# Substitutions in a minibinder against a family 28 glycosyl transferase domain protein

The target is a glycosyl transferase family 28 C-terminal domain-containing protein from Lactobacillaceae, possibly represented here by a single domain. Its modelled binding site combines several helices with neighbouring histidine-bearing loops, and is covered by helices 2 and 3 of a 63-residue minibinder.

Target sequence: MIFVTVGTHEQPFDRLLREVDKLIEKKVITEKVIMQTGFSKYTPKNAEWKSFLSYDQMDQMIVSSHIVISHGGPASFLNVMSQGKTPIVVPRLSEFHEHVNDHQLIFVQQLIDRGYDIKLVNPIDNLGDTIKQYDKHAESYKSHNSQFMDSFENVVHDLF

Starting binder sequence: MTEEEVEKIIREIRENFKLMKHKLFLLMKLEFIADAEGKYDLTRVVDEAALEVYEDHKEEKKQ

Modelled complex:
Amino acid sequence: MIFVTVGTHEQPFDRLLREVDKLIEKKVITEKVIMQTGFSKYTPKNAEWKSFLSYDQMDQMIVSSHIVISHGGPASFLNVMSQGKTPIVVPRLSEFHEHVNDHQLIFVQQLIDRGYDIKLVNPIDNLGDTIKQYDKHAESYKSHNSQFMDSFENVVHDLF
Amino acid sequence: MTEEEVEKIIREIRENFKLMKHKLFLLMKLEFIADAEGKYDLTRVVDEAALEVYEDHKEEKKQ
Repeated sequence: MIFVTVGTHEQPFDRLLREVDKLIEKKVITEKVIMQTGFSKYTPKNAEWKSFLSYDQMDQMIVSSHIVISHGGPASFLNVMSQGKTPIVVPRLSEFHEHVNDHQLIFVQQLIDRGYDIKLVNPIDNLGDTIKQYDKHAESYKSHNSQFMDSFENVVHDLF
Repeated sequence: MTEEEVEKIIREIRENFKLMKHKLFLLMKLEFIADAEGKYDLTRVVDEAALEVYEDHKEEKKQ
């Protein structure tokens, strides 16, 4: 299952919702999609949706989804990462009136530069390819990260 | 909202909740309020706090 969340910002994020809906129509996405749409004006045609979710509902959507597509709010995509998943992040951009500034893009890029495992999507046209390649990347990253974490933990353990 | 008020709320979130998920959810709501007021400096303070919450949990798990 794929879960899409646009956050709770008053500015619409129709651009993300439309792109996901288009990818479902084109059969780029063939699995179930649930969208948290917030204040967005676009109504998804090919997916189940809710405007707002409770804490428990949000947690359940993240747990149940192998792909989570999040807006660039750090608290949102960090929550995905806390559950051991690589988020696909589509930042809200000021040029589309989705945010007052481009802080989401800048913050995500800074985290990627520091080695955080995040799939930044900008321009949004890259979303389809990012989804298609997600399972290959997640498998490869998880394998390398697991081996690295095991070696690192052993070294730290031996020192203490 | 002032920076001092935001920082107080962040401290209350960090001190009164144990689960990282709860802290991040509440910080997401605080970011919304700061963003709706157009106060990007406060938004950055909240986002940095979210990262600190995430890193604190990661360090605890590592040890």

All structures and effects on binding are computed, so they are presumably sensible estimates but not measurements. Each mutant is made from, and compared with, the best design so far, called the incumbent. Substitutions are always in the binder.

## Helix 2 and the end of helix 3

F32G is predicted to bind far more weakly than the starting design. Binder F32, on helix 2, rests against target T8, H9 and F39, whereas the glycine mutant cannot be placed on the target with confidence. Glycine removes the aromatic ring and favors a helix less, and this version of the interface apparently cannot absorb the change.

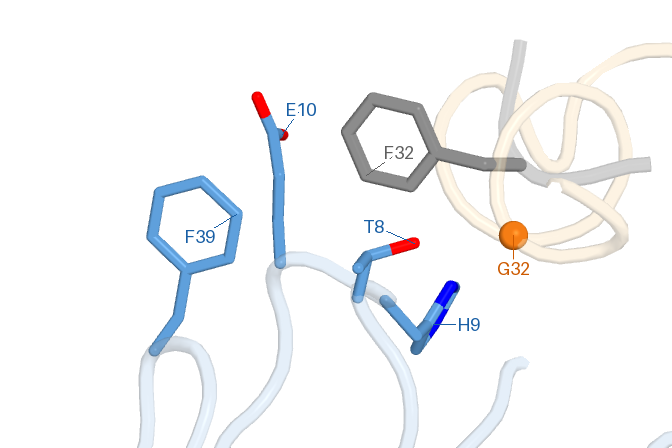
F32G beside target T8, H9, E10 and F39, with the old side chain in gray, the new residue in orange and target residues in blue. Only one of the repeated predictions is pictured each time, with dashes for its possible hydrogen bonds; the text counts only contacts that most of the models share.

K21P ranks about level with the incumbent and is not kept. The helix 2 lysine lies against target Y55 and Q83 and forms a salt bridge with target D59, while proline retains only Y55. The contacts do not explain why losing a charge pair and adding a helix-breaking residue costs so little.

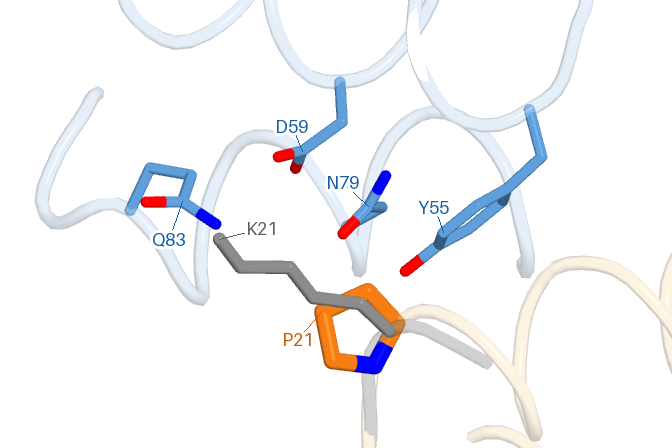
K21P with target Y55, D59, N79 and Q83.

K58L is expected to enhance affinity and becomes the incumbent. The lysine, near the end of helix 3, has no stable contact with the target, and leucine only grazes target Y116. A nonpolar side chain may suit the edge of that ring, although so light a contact is a thin explanation.

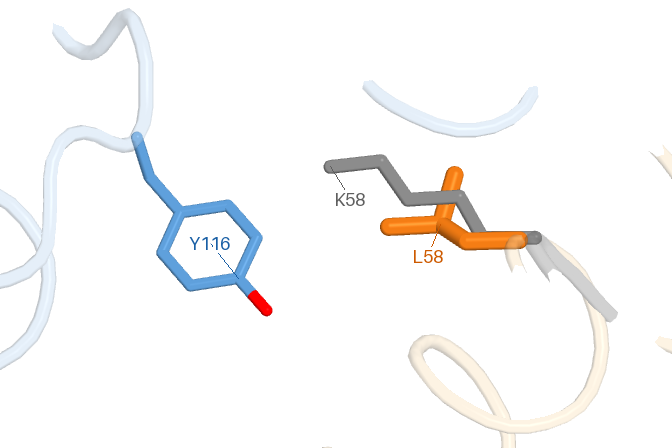
K58L with target Y116.

## Facing the target's histidines

For E31S the predicted effect is negative. Binder E31, on helix 2, brushes target H9, G73 and P74, while the shorter serine makes no lasting contact. Neighbouring binder F32 also loses target F39, so some of the cost may be indirect.

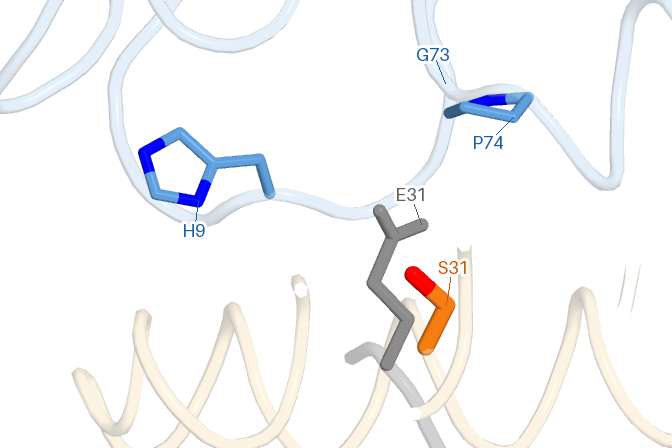
E31S with target H9, G73 and P74.

The double mutant E31R/R44E ranks higher, and both substitutions are carried forward. Binder R31 trades the glutamate's light contacts for a glancing one with target H99. On helix 3, E44 lies against target H103 as the arginine does, and adds a hydrogen bond to target N101. The pose shifts, with binder D35 gaining a hydrogen bond to target H9 and binder D47 leaving target F107. The exchanged charges may fit these polar loops better, but neither substitution can be credited alone.

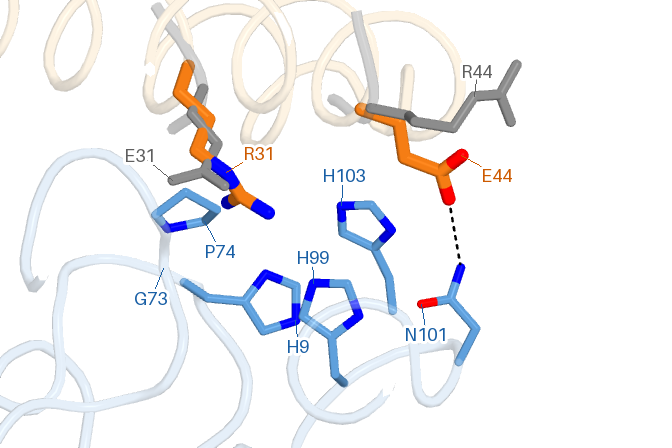
R44E and E31R with target H9, G73, P74, H99, N101 and H103.

On this new background, F32G gives a poorer predicted binder. The ring's packing against target T8 and F39 dwindles to a faint contact with T8. The binder moves, and its R31 gains a hydrogen bond to target H99 while its M28 loses target S76. The new bond seems insufficient to repay the lost packing, and F32 stays.

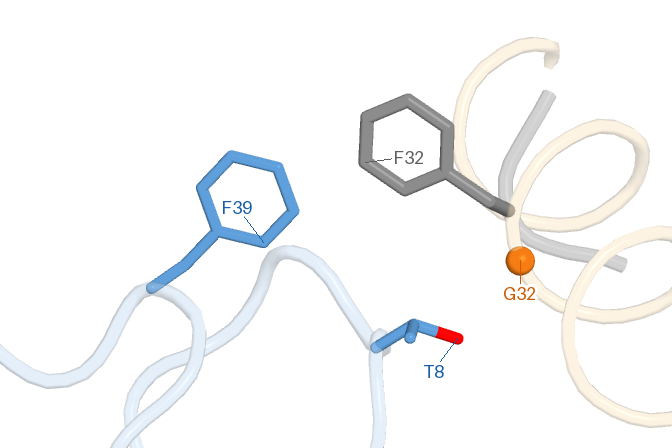
F32G with target T8 and F39.

## Along the face of helix 2

M20V together with M28E is predicted to bind more tightly, and this mutant becomes the incumbent. Valine preserves the contact of binder M20 with target S82. At position 28, methionine packing against target A75 and S76 gives way to light glutamate contacts with target G7, H71, A75 and S76. Binder R31 also gains a hydrogen bond to target H99, and binder H57 reaches target S82. A carboxylate may suit the polar surroundings of position 28, though its share of the gain is not isolated.

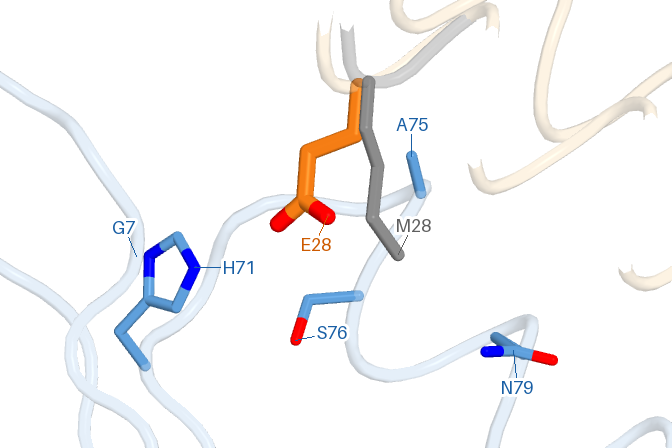
M28E with target G7, H71, A75, S76 and N79.

A36V leaves the ranking essentially unchanged, so alanine remains. Valine sits more fully against target E10, which alanine only skims, but extra nonpolar surface beside a charged loop residue presumably offers little.

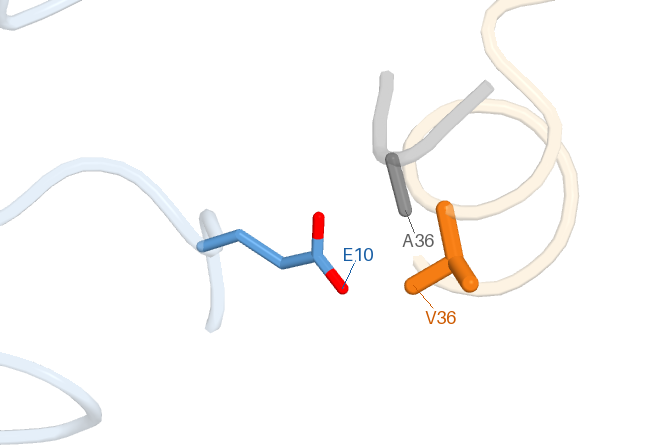
A36V with target E10.

F32G, now made alongside V20 and E28, ranks higher and is adopted. Packing against target T8 and F39 again shrinks to a slight touch on T8. This time, however, binder E28 gains a hydrogen bond to target H71 and closer contact with target S76, and binder F25 reaches target M58. Removing the ring plausibly lets helix 2 settle where the glutamate can bond. That option is absent from both earlier backgrounds, which have methionine at position 28 and fare worse with glycine.

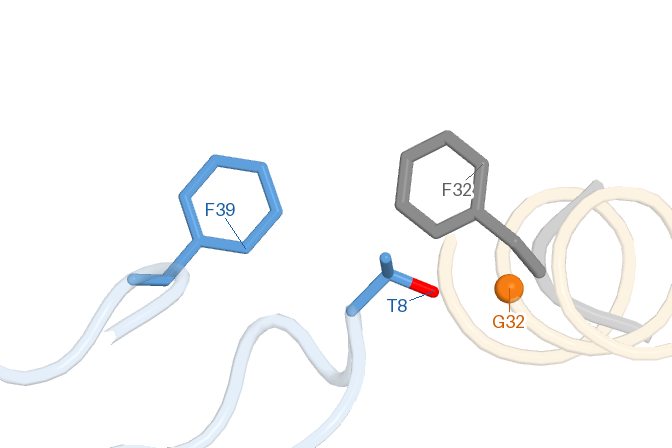
F32G with target T8 and F39.

Combining F25I with E28Q is expected to reduce affinity sharply. Isoleucine keeps target Y55 but loses the phenylalanine's reach to target S54 and M58. Glutamine stays against target S76 without bonding to target H71. Binder R31 also loses its hydrogen bonds to target H9 and H99, although binder D35 picks up H9. The missing ring, the missing charge or both may be responsible.

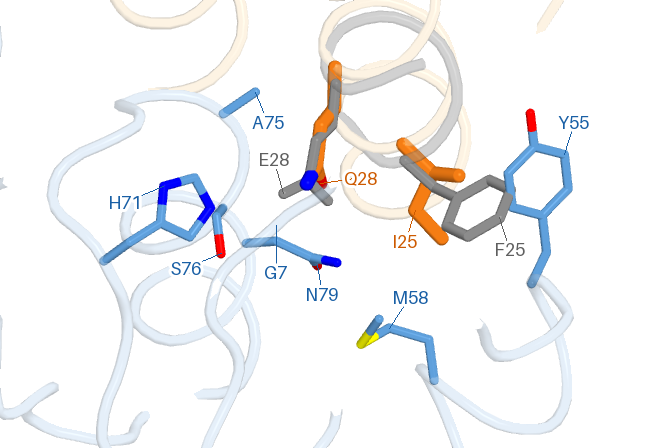
E28Q and F25I with target G7, Y55, M58, H71, A75, S76 and N79.

## Around target P74 and A75

The predicted effect of A50V, on helix 3, is neutral, and the incumbent stands. Alanine contacts target A75, and valine extends to target P74 as well. Binder E28 gains target A75 and binder D35 gains target H9, but binder F25 loses target S54 and M58, and binder K21 packs less against target D59. These changes may roughly cancel.

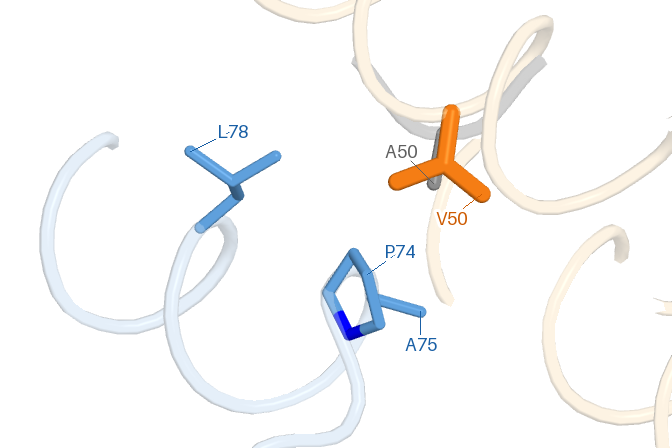
A50V with target P74, A75 and L78.

The H22T/A50I mutant ranks lower. On helix 2, threonine scarcely reaches target Y55, against which the histidine rests. Isoleucine covers target P74 and A75 as valine does. Despite gains at binder E28 and D35, binder K21, L24 and F25 lose packing with target D59, L78 and S54, respectively. Since valine is tolerated at position 50, H22T is a reasonable suspect, but the bulkier isoleucine cannot be excluded.

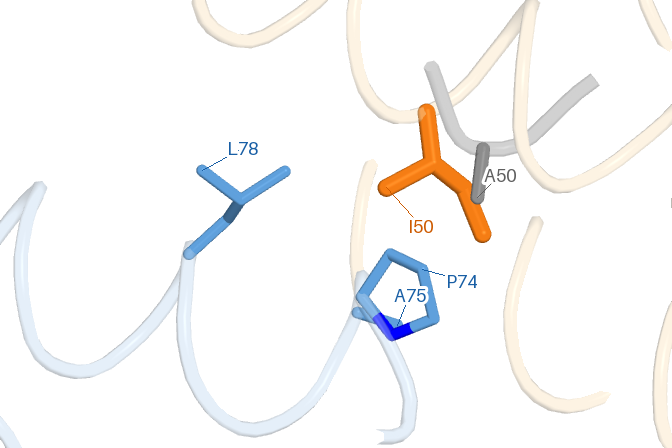
A50I with target P74, A75 and L78.

R31E paired with A50Q makes a much poorer predicted binder. The incumbent's R31 lies against target H9 and hydrogen bonds to both it and target H99, whereas glutamate finds no steady partner. At position 50, glutamine contacts target P74 in place of A75, and binder V20 and F25 lose packing. Loss of arginine's long reach and donor groups is a likely cost, possibly compounded by crowding from glutamine.

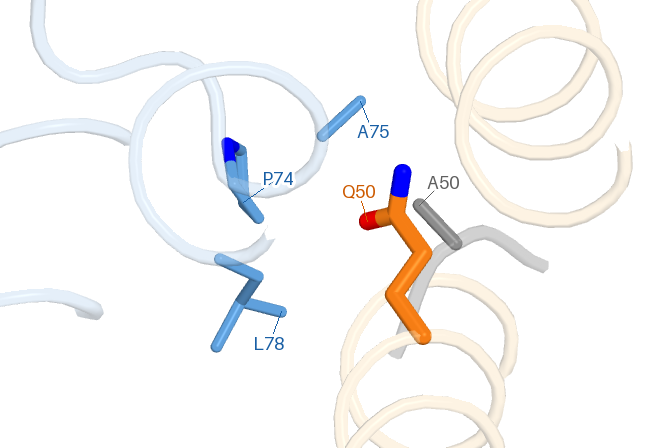
A50Q with target P74, A75 and L78.

D47K has a strongly negative predicted effect. The helix 3 aspartate sits against target P74 and hydrogen bonds to target H103. Lysine keeps P74 and reaches target F107 but forfeits that bond. On helix 2, the bonds from binder E28 to target H71 and from binder R31 to target H9 also disappear. A short, negatively charged acceptor appears to suit this spot and may help align the wider polar network.

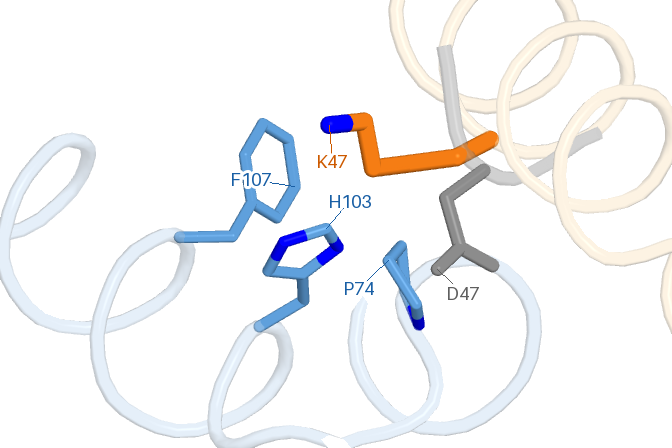
D47K with target P74, H103 and F107.

## Across the target's helical surface

K21Y with D47I ranks far lower. Tyrosine keeps the lysine's contacts with target Y55 and D59 but cannot form the salt bridge. Isoleucine meets target P74 and F107 without the aspartate's bond to target H103. The pose changes, and binder R31 loses its bonds to target H9 and H99. Packing seems a poor replacement for these polar interactions, though the two costs cannot be separated.

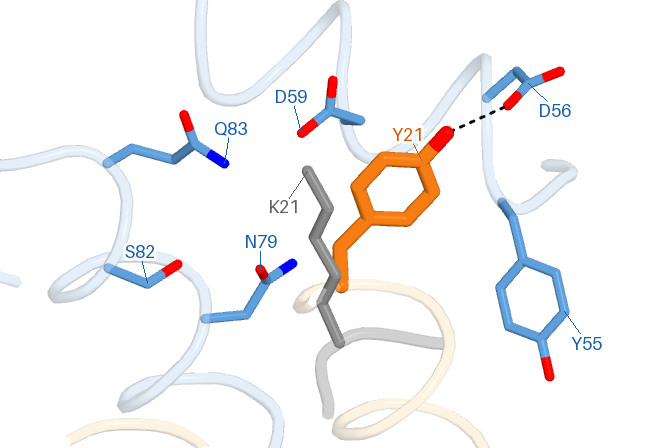
K21Y with target Y55, D56, D59, N79, S82 and Q83.

K21L alone is predicted to bind much more weakly. Leucine spreads over target Y55, D59, N79 and Q83 but gives up the salt bridge to D59, placing a nonpolar group on a largely polar patch. Because proline loses the same bridge without penalty in the starting design, any need for it probably depends on the replacement or on the surrounding interface.

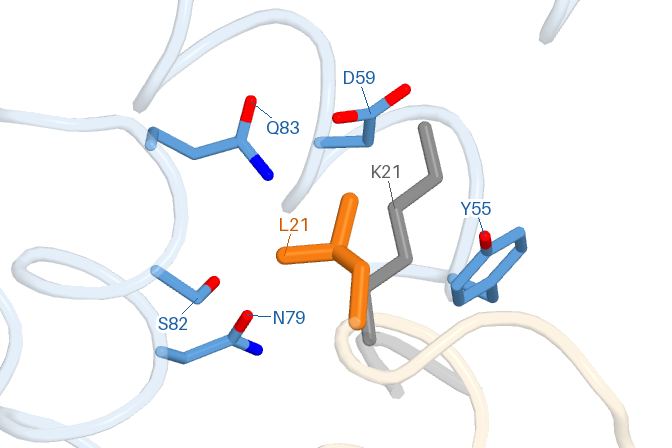
K21L with target Y55, D59, N79, S82 and Q83.

Together, L24K and D47P are expected to reduce affinity greatly. In the incumbent, L24 on helix 2 nestles against target L78 and N79, and D47 engages target P74 and H103. The mutant has no reliable placement, so its contacts are unknown. Burying a charge beside a leucine, losing the aspartate's hydrogen bond and distorting helix 3 with proline are all plausible causes.

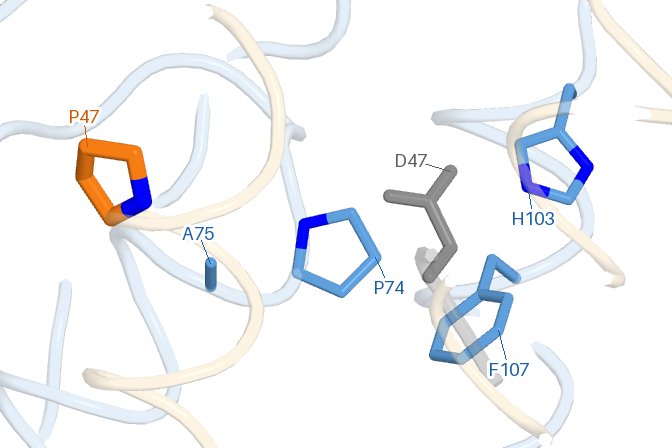
D47P with target P74, A75, H103 and F107, the mutant being superimposed on the earlier design's pose.

The L24R/Y54F mutant ranks far below the incumbent, and its position on the target is also uncertain. Arginine brings a charge to where leucine meets target L78 and N79. Phenylalanine removes the hydroxyl from binder Y54, which spans target L78, M81, S82 and Y116 from helix 3. Charge at position 24 is shared with the preceding mutant and may be the larger problem, but it is never tested alone.

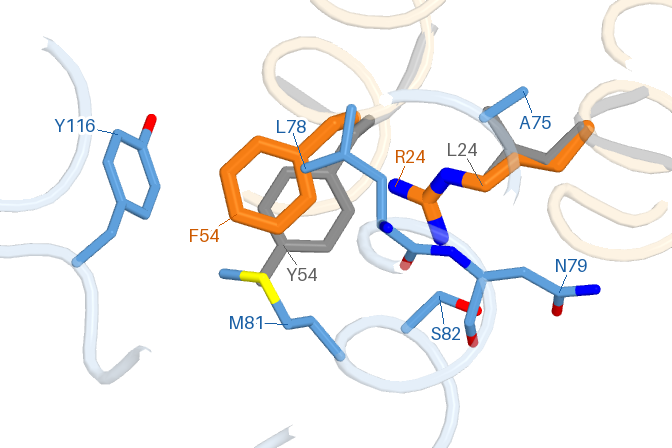
Y54F and L24R with target A75, L78, N79, M81, S82 and Y116, the mutant being superimposed on the earlier design's pose.

H22R yields a far poorer predicted binder. Both histidine and arginine lie against target Y55. Binder E28 loses packing with target S76, as does binder R31 with target H9, while new contacts include a backbone hydrogen bond between binder E28 and target T8. These mixed changes do not account for the size of the drop.

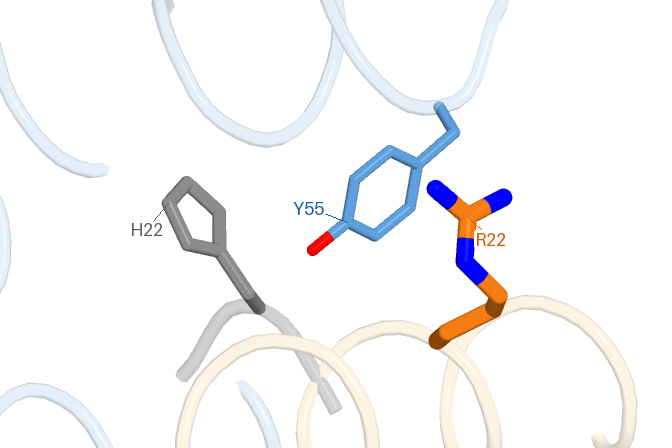
H22R with target Y55, the old binder being superimposed on the new pose.

## The whole interface

The best design carries M20V, M28E, E31R, F32G, R44E and K58L. It ranks far higher than the start, and its interface is predicted with confidence.

Final binder sequence: MTEEEVEKIIREIRENFKLVKHKLFLLEKLRGIADAEGKYDLTEVVDEAALEVYEDHLEEKKQ

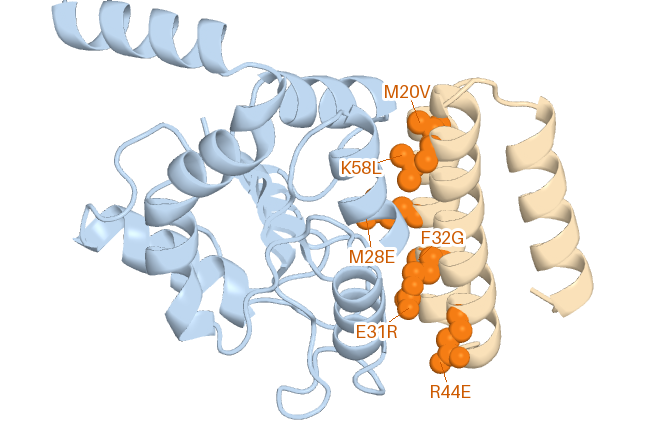
The final complex, with the target in pale blue, the binder in pale orange and side chains that differ from the start as orange spheres.

The predictions favor a binder that offers hydrogen bonding partners to the target's histidines: glutamate at 28 for target H71, arginine at 31 for target H9 and H99, and aspartate at 47 for target H103. Glutamate at 44 is favored in combination with that arginine. Over the target's helices, they favor nonpolar or aromatic packing from binder L24, F25, L51 and Y54, although none of these is varied alone. Binder H22 against target Y55, K21 paired with target D59 and leucine at 58 complete the preferred surface, while alanine suffices at 36 and 50.

The predictions disfavor lysine at 47, leucine at 21 and arginine at 22, and, on the evidence of double mutants, a positive charge at 24 or a side chain larger than valine at 50. Position 32 depends on its background: phenylalanine is preferred with M20 and M28 in the binder, and glycine only once V20 and E28 are in place.